# Fitting a nanobody to a Bacillaceae tetratricopeptide repeat protein

A surface that mixes nonpolar side chains with charged ones poses a double problem: a binder must cover the greasy patches without leaving nearby charges stripped of water and unpaired. The helices and adjoining loop of this tetratricopeptide repeat protein from Bacillaceae presented such a surface.

Target sequence: MGLFDFLFKSNKPKTVKKETRQISTLDINQTLLLAEENKYVNDDLAKQLYAHAYEITQNNIIDRHFLYNQLIDYYYGLRDKEEDALTICKKFCIESIAHTSNFLKEDEKQHNRLYKDSREKRDYIAPRIPAFQRLAIIYENENEFDKAVEVCQKALDLNLKDGT

Starting nanobody: QVQLVESGGGLVQAGGSLRLSCTASGRTFFLREEAWFRQAPGKEREFLATVRVDGGPVYYMDSVKGRFTISRDKGKNTVYLQMDSLKPEDTAVYYCTAYAPVGGGKPYWGQGTQVTVSS

Predicted starting complex, target first:
Amino acid sequence: MGLFDFLFKSNKPKTVKKETRQISTLDINQTLLLAEENKYVNDDLAKQLYAHAYEITQNNIIDRHFLYNQLIDYYYGLRDKEEDALTICKKFCIESIAHTSNFLKEDEKQHNRLYKDSREKRDYIAPRIPAFQRLAIIYENENEFDKAVEVCQKALDLNLKDGT
Amino acid sequence: QVQLVESGGGLVQAGGSLRLSCTASGRTFFLREEAWFRQAPGKEREFLATVRVDGGPVYYMDSVKGRFTISRDKGKNTVYLQMDSLKPEDTAVYYCTAYAPVGGGKPYWGQGTQVTVSS
């Protein structure tokens, strides 16, 4: 019996038909929606759903980015409840920052396809990347000011593409 | 599974104003961006304005900049298009769109609302 099966089986009454699915059959939209619905309510289930999302997004640059955004928000929200939550949040911030260059390239391609046939087109504007601000705040709160400055400098380097 | 419903269209004299609304329902969690388009009879659909769900910058095409204002009420999942100084050339069906990037990128479209600007 794997760790995943152990954690999942311990969390739900067997008669909850509408809310229980075999996690391995869920697509990314179903997985993230269910995780969002269960975070801070049934954290064991939410974490299993995020683990599944992490597995199935390995080859999808866009979906992986939005998973990072949810993971960062989730674990930051647990920072006062779970001892390791802030460390995990920082890990996903770092992964998201490392992923950002690839995400921006793919996001621009998707934007261009969306407006391909319009008579007039909106120029691409990069979205905000929550990982930069979150990580800088965490480092500031920990008095790691050199690290906070480094994160802000990385964001400024990318903001040349954002125009701020 | 997002549905968009536009309202607020109608007949108005040149120089007048209208406020369009578009309310999103269903699985709105993944929406990133909402926009307004229009299509005049016999013409291609044209982009007008967009706003990010997360509060990022708004963007306007030059043809409507200064006359149209896009805004969003986060609590109601509603985007607005305030149209001032209307011209007969603004006569069209106005469409609300919403975009969700997760799962391969998926634009959703409303049914449209007619705006008619008389001379």
């Amino acid at each position: 019996m794997g760790l995943f099966d152990f954690l999942f089986k311990s969390n739900k009454p067997k008669t909850v038909k509408k809310e229980t699915r075999q996690i391995s059959t869920l697509d990314i939209n179903q997985t993230l929606l269910l995780a969002e619905e269960n975070k801070y309510v049934n954290d064991d289930l939410a974490k299993q759903l995020y683990a599944h999302a992490y597995e199935i997004t390995q080859n999808n640059i866009i979906d992986r980015h939005f998973l990072y955004n949810q993971l960062i928000d989730y674990y930051y929200g647990l920072r006062d409840k779970e001892e390791d939550a802030l460390t995990i949040c920082k890990k996903f911030c770092i992964e998201s920052i490392a992923h950002t260059s690839n995400f921006l390239k793919e996001d621009e391609k998707q934007h261009n396809r969306l407006y391909k046939d319009s008579r007039e087109k909106r120029d691409y504007i990069a979205p905000r990347i929550p990982a930069f601000q979150r990580l800088a705040i965490i480092y500031e709160n920990e008095n790691e000011f050199d690290k906070a400055v480094e994160v802000c400098q990385k964001a400024l380097d990318l903001n040349l593409k954002d125009g701020t | 599974q997002v549905q968009l419903v536009e309202s607020g269209g109608g007949l108005v004299q040149a120089g007048g104003s209208l406020r369009l609304s578009c309310t999103a329902s269903g699985r709105t969690f993944f929406l990133r961006e909402e926009a307004w388009f229009r299509q005049a009879p016999g013409k291609e659909r044209e982009f007008l304005a967009t706003v990010r769900v997360d509060g990022g910058p708004v963007y306007y095409m030059d043809s409507v900049k200064g006359r149209f204002t896009i805004s969003r009420d986060k609590g109601k999942n509603t985007v607005y298009l305030q149209m001032d100084s209307l011209k007969p050339e603004d006569t069209a069906v106005y469409y609300c769109t919403a975009y969700a990037p997760v799962g391969g990128g998926k634009p959703y479209w409303g049914q449209g609302t007619q705006v008619t600007v008389s001379s």

Residues are numbered sequentially along each chain, not by an antibody scheme. All structures and outcomes were computed by prediction, and none was measured in a laboratory.

In the starting model, the binder's CDR1 lay against target Leu32 and Leu33, CDR3 covered target Phe66 and Leu114, and CDR2 and the framework met the target loop around Arg122. Each mutant was made from, and compared with, the working design, meaning the best design up to that point.

1. Phe29→Ala with Tyr99→Arg was predicted to diminish binding greatly. Binder Phe29 had rested against target Glu36 and Gln70, while binder Tyr99 had hydrogen-bonded to target Gln110 and touched Leu114. The mutant gave no reliable bound structure, and the damage could not be assigned to either lost ring.

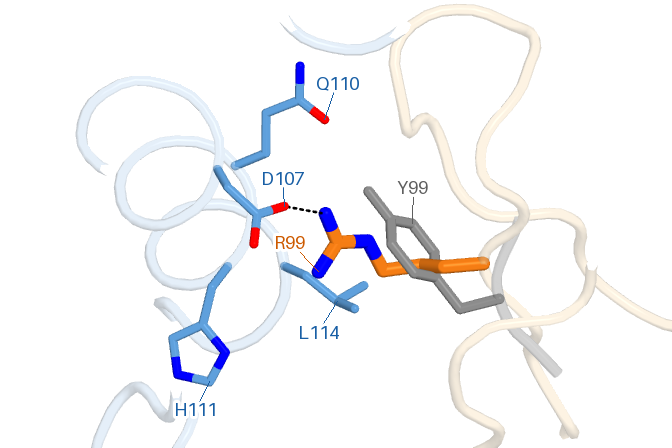
Tyr99→Arg near target Asp107, Gln110 and Leu114, with the old side chain gray, the new one orange and target residues blue. Here and below, any dashes link polar atoms that lie close in one sampled model; the text goes by what most predictions agree on, which may be fewer bonds.

2. Arg32→Tyr with Tyr99→Arg was predicted to be harmless, but brought no gain and was not kept. Binder position 32 gave up its salt bridge to target Asp107 and settled against target Phe66, while binder Arg99 took over the bridge. This exchange may explain the even result. Since arginine could be tolerated at 99, suspicion for the preceding loss shifted toward Phe29→Ala.

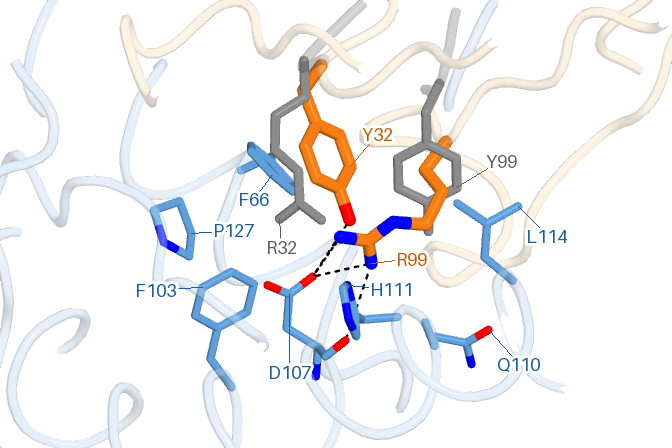
Arg32→Tyr and Tyr99→Arg among target Phe66, Asp107, Gln110 and Leu114.

3. Tyr59→His left the modelled interaction about as strong as before. Both rings at this CDR2 position lay against target Arg122, so the smaller one seemed an adequate replacement. Tyrosine stayed.

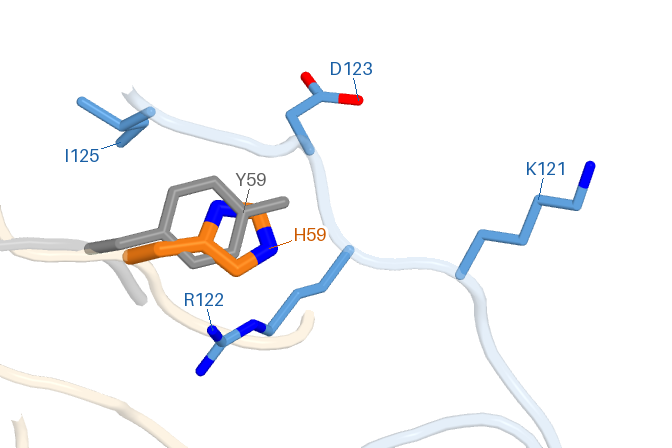
Tyr59→His beside target Lys121, Arg122 and Asp123.

4. With Gly56→Arg and Tyr99→Leu, the nanobody was predicted to bind far more weakly. Binder Gly56, in CDR2, had made no steady contact, whereas Tyr99 had offered target Gln110 a hydrogen bond that a leucine side chain cannot form. That loss was a plausible cause, but no dependable complex emerged, and the new arginine could also have been responsible.

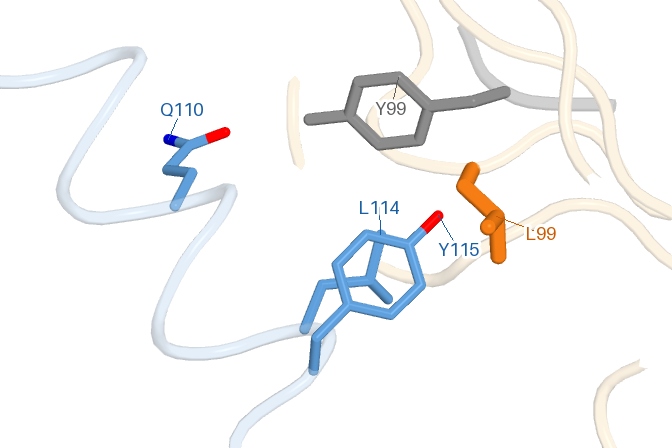
Tyr99→Leu with target Gln110, Leu114 and Tyr115.

5. Pro101→Gly with Val102→Phe was predicted to weaken binding severely. Both original CDR3 residues had pressed against target Phe66, and the valine also met target Ile28. The mutant could not be placed with confidence. Glycine may have loosened the loop, or phenylalanine may have been too bulky for the patch.

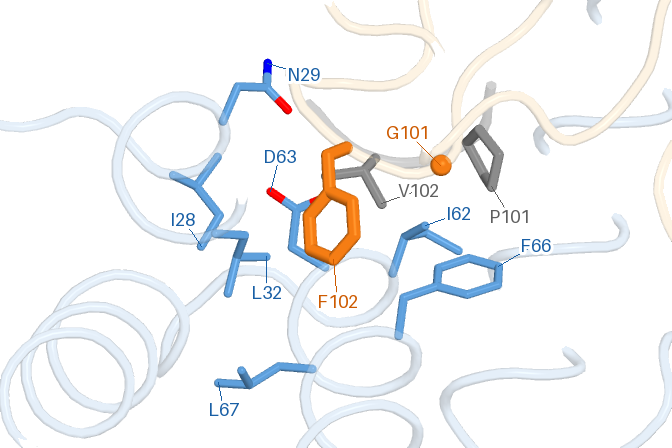
Pro101→Gly and Val102→Phe near target Ile28, Asp63 and Phe66.

6. After Glu33→Gln and Gly56→Asp, the modelled interaction got much weaker. Binder Glu33, in CDR1, had formed a salt bridge with target Arg122, and glutamine keeps its shape but lacks its charge. Without a credible bound structure, this loss could not be separated from the effect of aspartate at the previously noncontacting binder position 56.

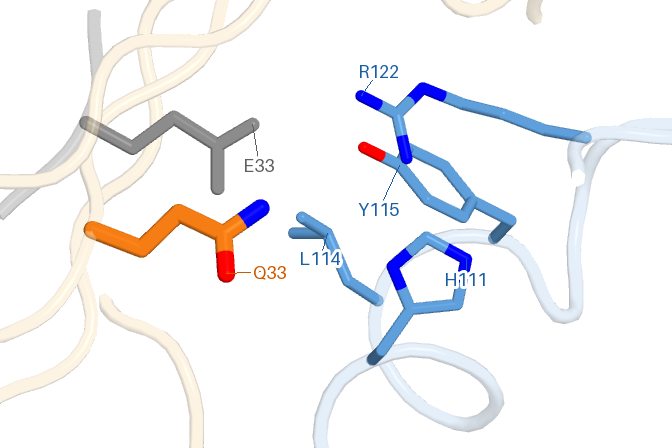
Glu33→Gln with target His111, Tyr115 and Arg122.

7. Tyr59→Leu made little difference to predicted binding and was not adopted. Leucine leaned on target Arg122 as tyrosine and histidine had, suggesting that this contact did not require an aromatic ring.

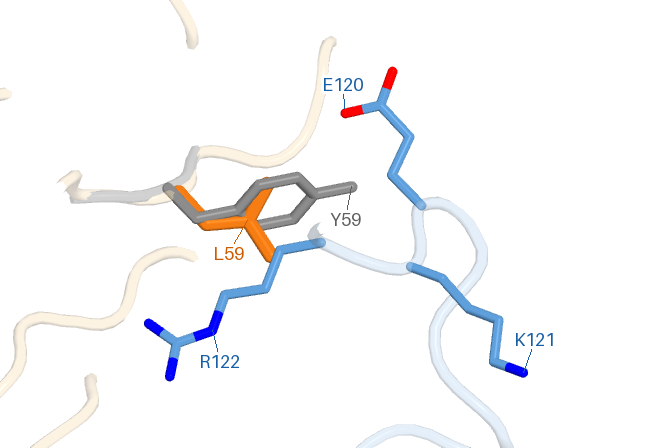
Tyr59→Leu near target Glu120, Lys121 and Arg122, with the old binder overlaid on the new pose.

8. Phe30→Arg with Glu33→Val was predicted to be very harmful. Binder Phe30 had covered target Asn29, Leu32 and Leu33, so the pair put a charge beside a largely nonpolar patch while removing the salt bridge to target Arg122. Either change might explain why no convincing complex was found.

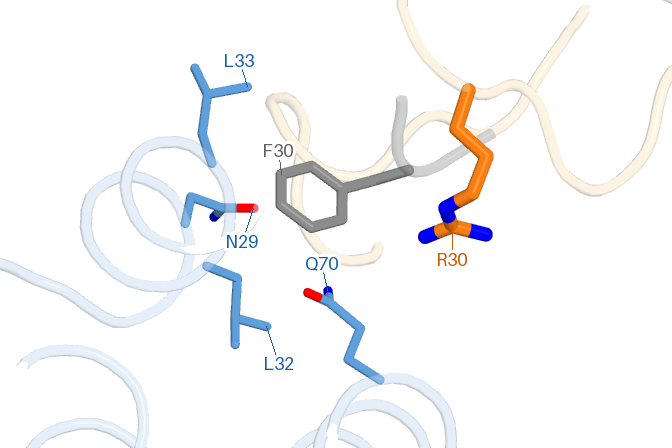
Phe30→Arg near target Asn29, Leu32 and Leu33, with the mutant overlaid on the earlier design's pose.

9. Tyr59→Glu with Tyr99→Arg was predicted to boost binding. Where neutral residues had only rested against target Arg122, binder Glu59 formed a salt bridge, and binder Arg99 formed another with target Asp107. Elsewhere, binder Phe29 gained contact with target Leu32 as binder Phe30 left that patch. Charge pairing offered a likely explanation, although neither substitution was tested alone. Both entered the working design.

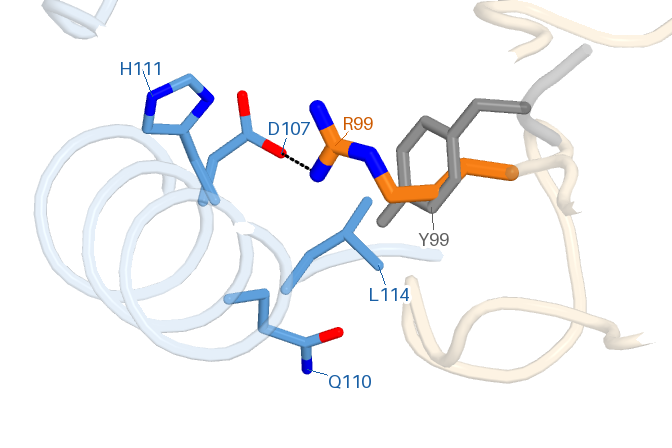
Tyr99→Arg with target Asp107, Gln110, His111 and Leu114.

10. Arg99→Leu was predicted to diminish binding sharply. The salt bridge to target Asp107 vanished, and leucine found no lasting contact in its place. This single substitution suggested that binder position 99 needed a long side chain with a polar tip, a description that fits both tyrosine and arginine.

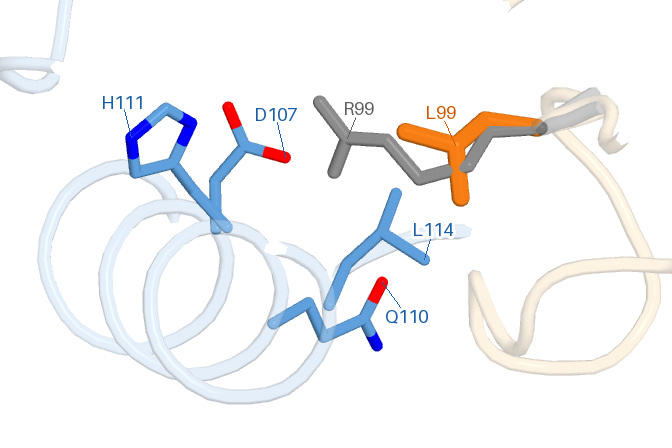
Arg99→Leu with target Asp107, Gln110 and Leu114.

11. The mutant carrying Arg52→His and Gly103→Tyr was predicted to bind about as tightly as the working design. Binder Arg52 had only grazed target Ile125, and histidine made no steady contact. In CDR3, Tyr103 kept the backbone hydrogen bond to target Asp63, hydrogen-bonded to target Asp27 and lay along target Ile28 and Asn29. The contacts did not explain the lack of gain, and neither substitution was kept.

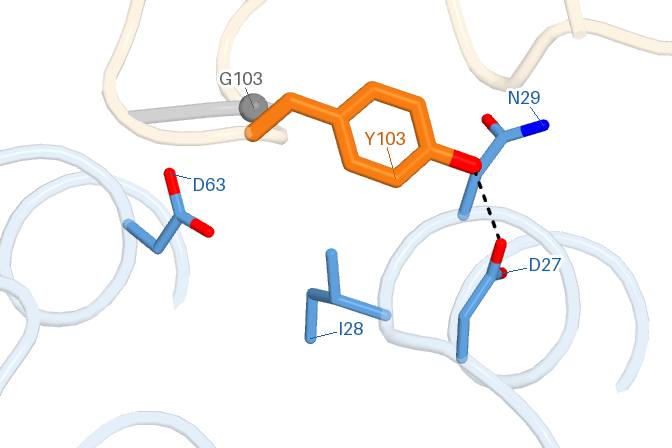
Gly103→Tyr beside target Asp27, Ile28, Asn29 and Asp63.

12. Ala35→Val made the modelled interaction stronger and was carried forward. At the end of CDR1, alanine had brushed target Tyr115, while valine lightly reached target Leu114 as well. Binder framework residues 44 to 46 gained contacts with target Arg119, and binder Asp62 lost both a hydrogen bond and a like-charge approach to target Glu120. The benefit may have come from better nonpolar filling, from these adjustments, or from both.

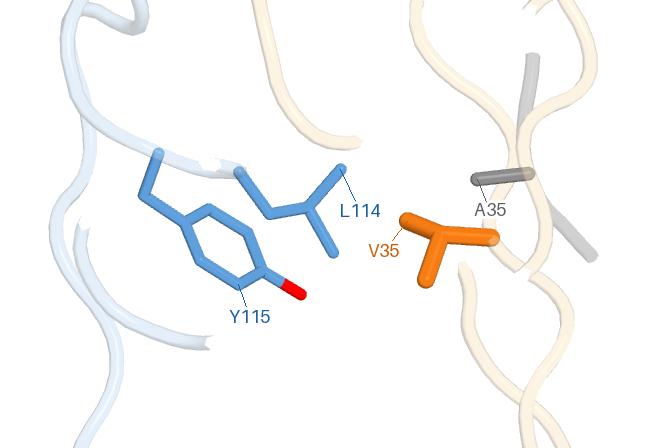
Ala35→Val beside target Leu114 and Tyr115.

13. Phe29→Trp with Arg99→Ile was predicted to weaken binding greatly. Binder Phe29 had fitted against target Leu32, Leu33 and Gln70, and isoleucine could not replace the salt bridge from binder Arg99 to target Asp107. No trustworthy structure resulted. Given the effect of leucine at 99, isoleucine might have sufficed to cause the loss, leaving tryptophan's effect unknown.

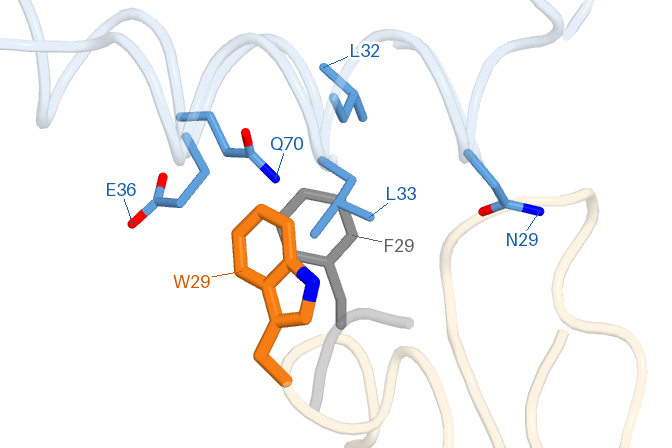
Phe29→Trp among target Leu32, Leu33, Glu36 and Gln70.

14. With Arg32→Phe and Gly55→Ala, the nanobody was predicted to bind more tightly. Binder position 32 kept its contact with target Phe66 but lost its salt bridge to target Asp107, perhaps cheaply, since binder Arg99 already paired with that charge. In CDR2, Ala55 met target Pro127 and made a backbone hydrogen bond to target Arg128, where glycine had held no steady contact. Either substitution could have supplied the gain, and both were retained.

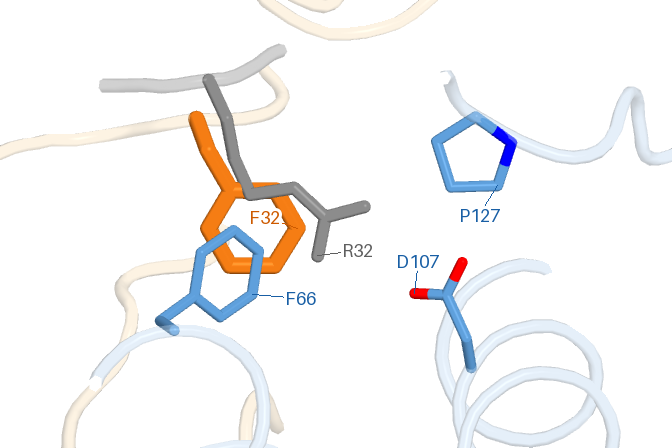
Arg32→Phe with target Phe66, Asp107 and Pro127.

15. Pro107→Leu was predicted to be highly harmful. This CDR3 proline had sat against target Arg113 and Leu114, whereas leucine touched only Leu114. Binder Glu33 and Val35 also lost contact with target Leu114, and Glu33 lost a hydrogen bond to target His111. New contacts elsewhere did not compensate, suggesting that the rigid proline helped organize this region.

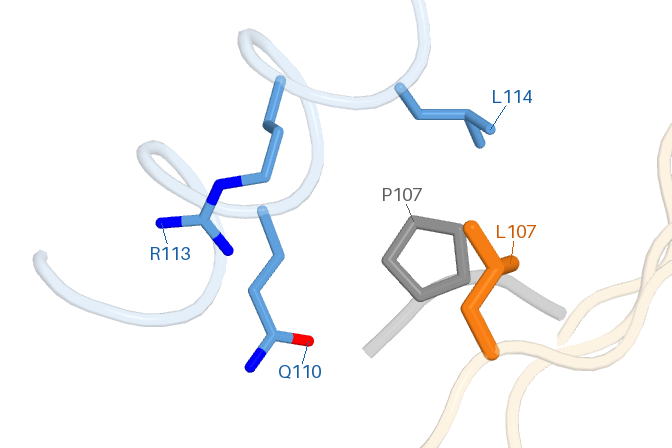
Pro107→Leu beside target Gln110, Arg113 and Leu114.

16. Phe30→Gly was predicted to be harmless, though it was not adopted. By this stage binder Phe30 only skimmed target Phe66, so its ring appeared dispensable. Glycine made no steady contact, and the backbone hydrogen bond from binder Ala55 to target Arg128 disappeared without evident cost.

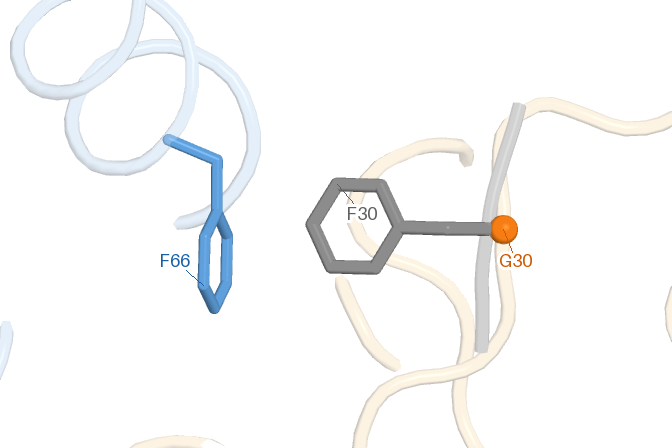
Phe30→Gly near target Phe66.

17. Following Val35→Trp and Gly105→Asn, the modelled interaction got far weaker. Binder Trp35 kept target Tyr115 but traded Leu114 for Arg122, while CDR3 position 105 exchanged faint contacts with target Ile62, Asp63 and Gln110 for a light touch on target Asn29. The nanobody shifted, and its Arg27 and Phe29 lost backbone hydrogen bonds to that asparagine. Crowding by tryptophan was a reasonable inference, but Gly105→Asn may have contributed.

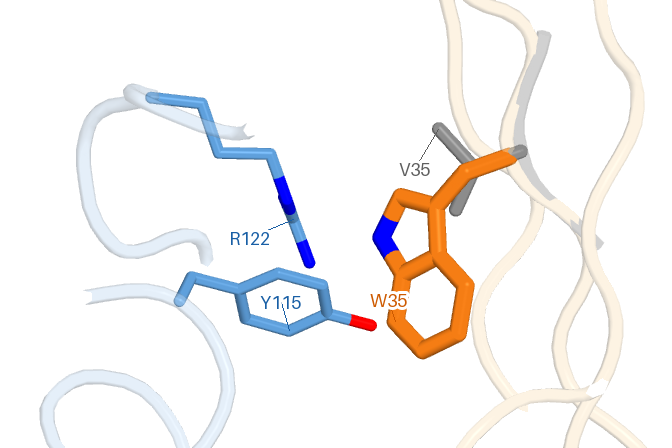
Val35→Trp near target Tyr115 and Arg122, with the old binder overlaid on the new pose.

The best design overall was mutant 14, which carried Arg32→Phe, Ala35→Val, Gly55→Ala, Tyr59→Glu and Tyr99→Arg. It was predicted to bind far more tightly than the starting nanobody.

Final sequence: QVQLVESGGGLVQAGGSLRLSCTASGRTFFLFEEVWFRQAPGKEREFLATVRVDAGPVEYMDSVKGRFTISRDKGKNTVYLQMDSLKPEDTAVYYCTARAPVGGGKPYWGQGTQVTVSS

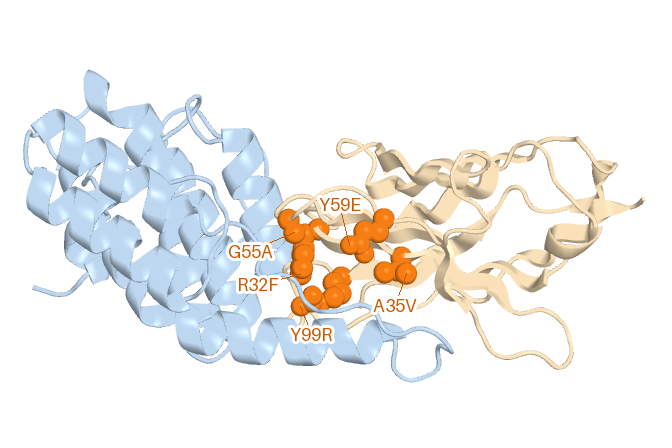
The final complex, with the target pale blue, the binder pale orange and side chains that differ from the start as orange spheres.

For this target, the predictions favored complementary charges set around closely fitting nonpolar contacts. The preferred charges were binder Arg99, facing target Asp107, and binder Glu59, facing target Arg122. Binder Phe29 covered target Leu32 and Leu33, binder Phe32 and Pro101 shared target Phe66, and the binder's compact Val35 and rigid Pro107 met target Leu114. Backbone hydrogen bonds to target Asn29, Asp63, Arg119 and Arg128 completed the modelled interface. The most direct evidence supported binder Val35, Arg99 and Pro107, each examined by a single substitution.

The predictions disfavored leucine at binder positions 99 and 107. Less certainly, because the substitutions came in pairs, they argued against shrinking binder Phe29, neutralizing Glu33, charging position 56, putting a large ring at 35, or replacing Pro101 and Val102 together. Binder positions 52 and 103 tolerated the pair of changes tried, and Phe30 could be removed once it had left its original patch, but neither mutant improved predicted binding.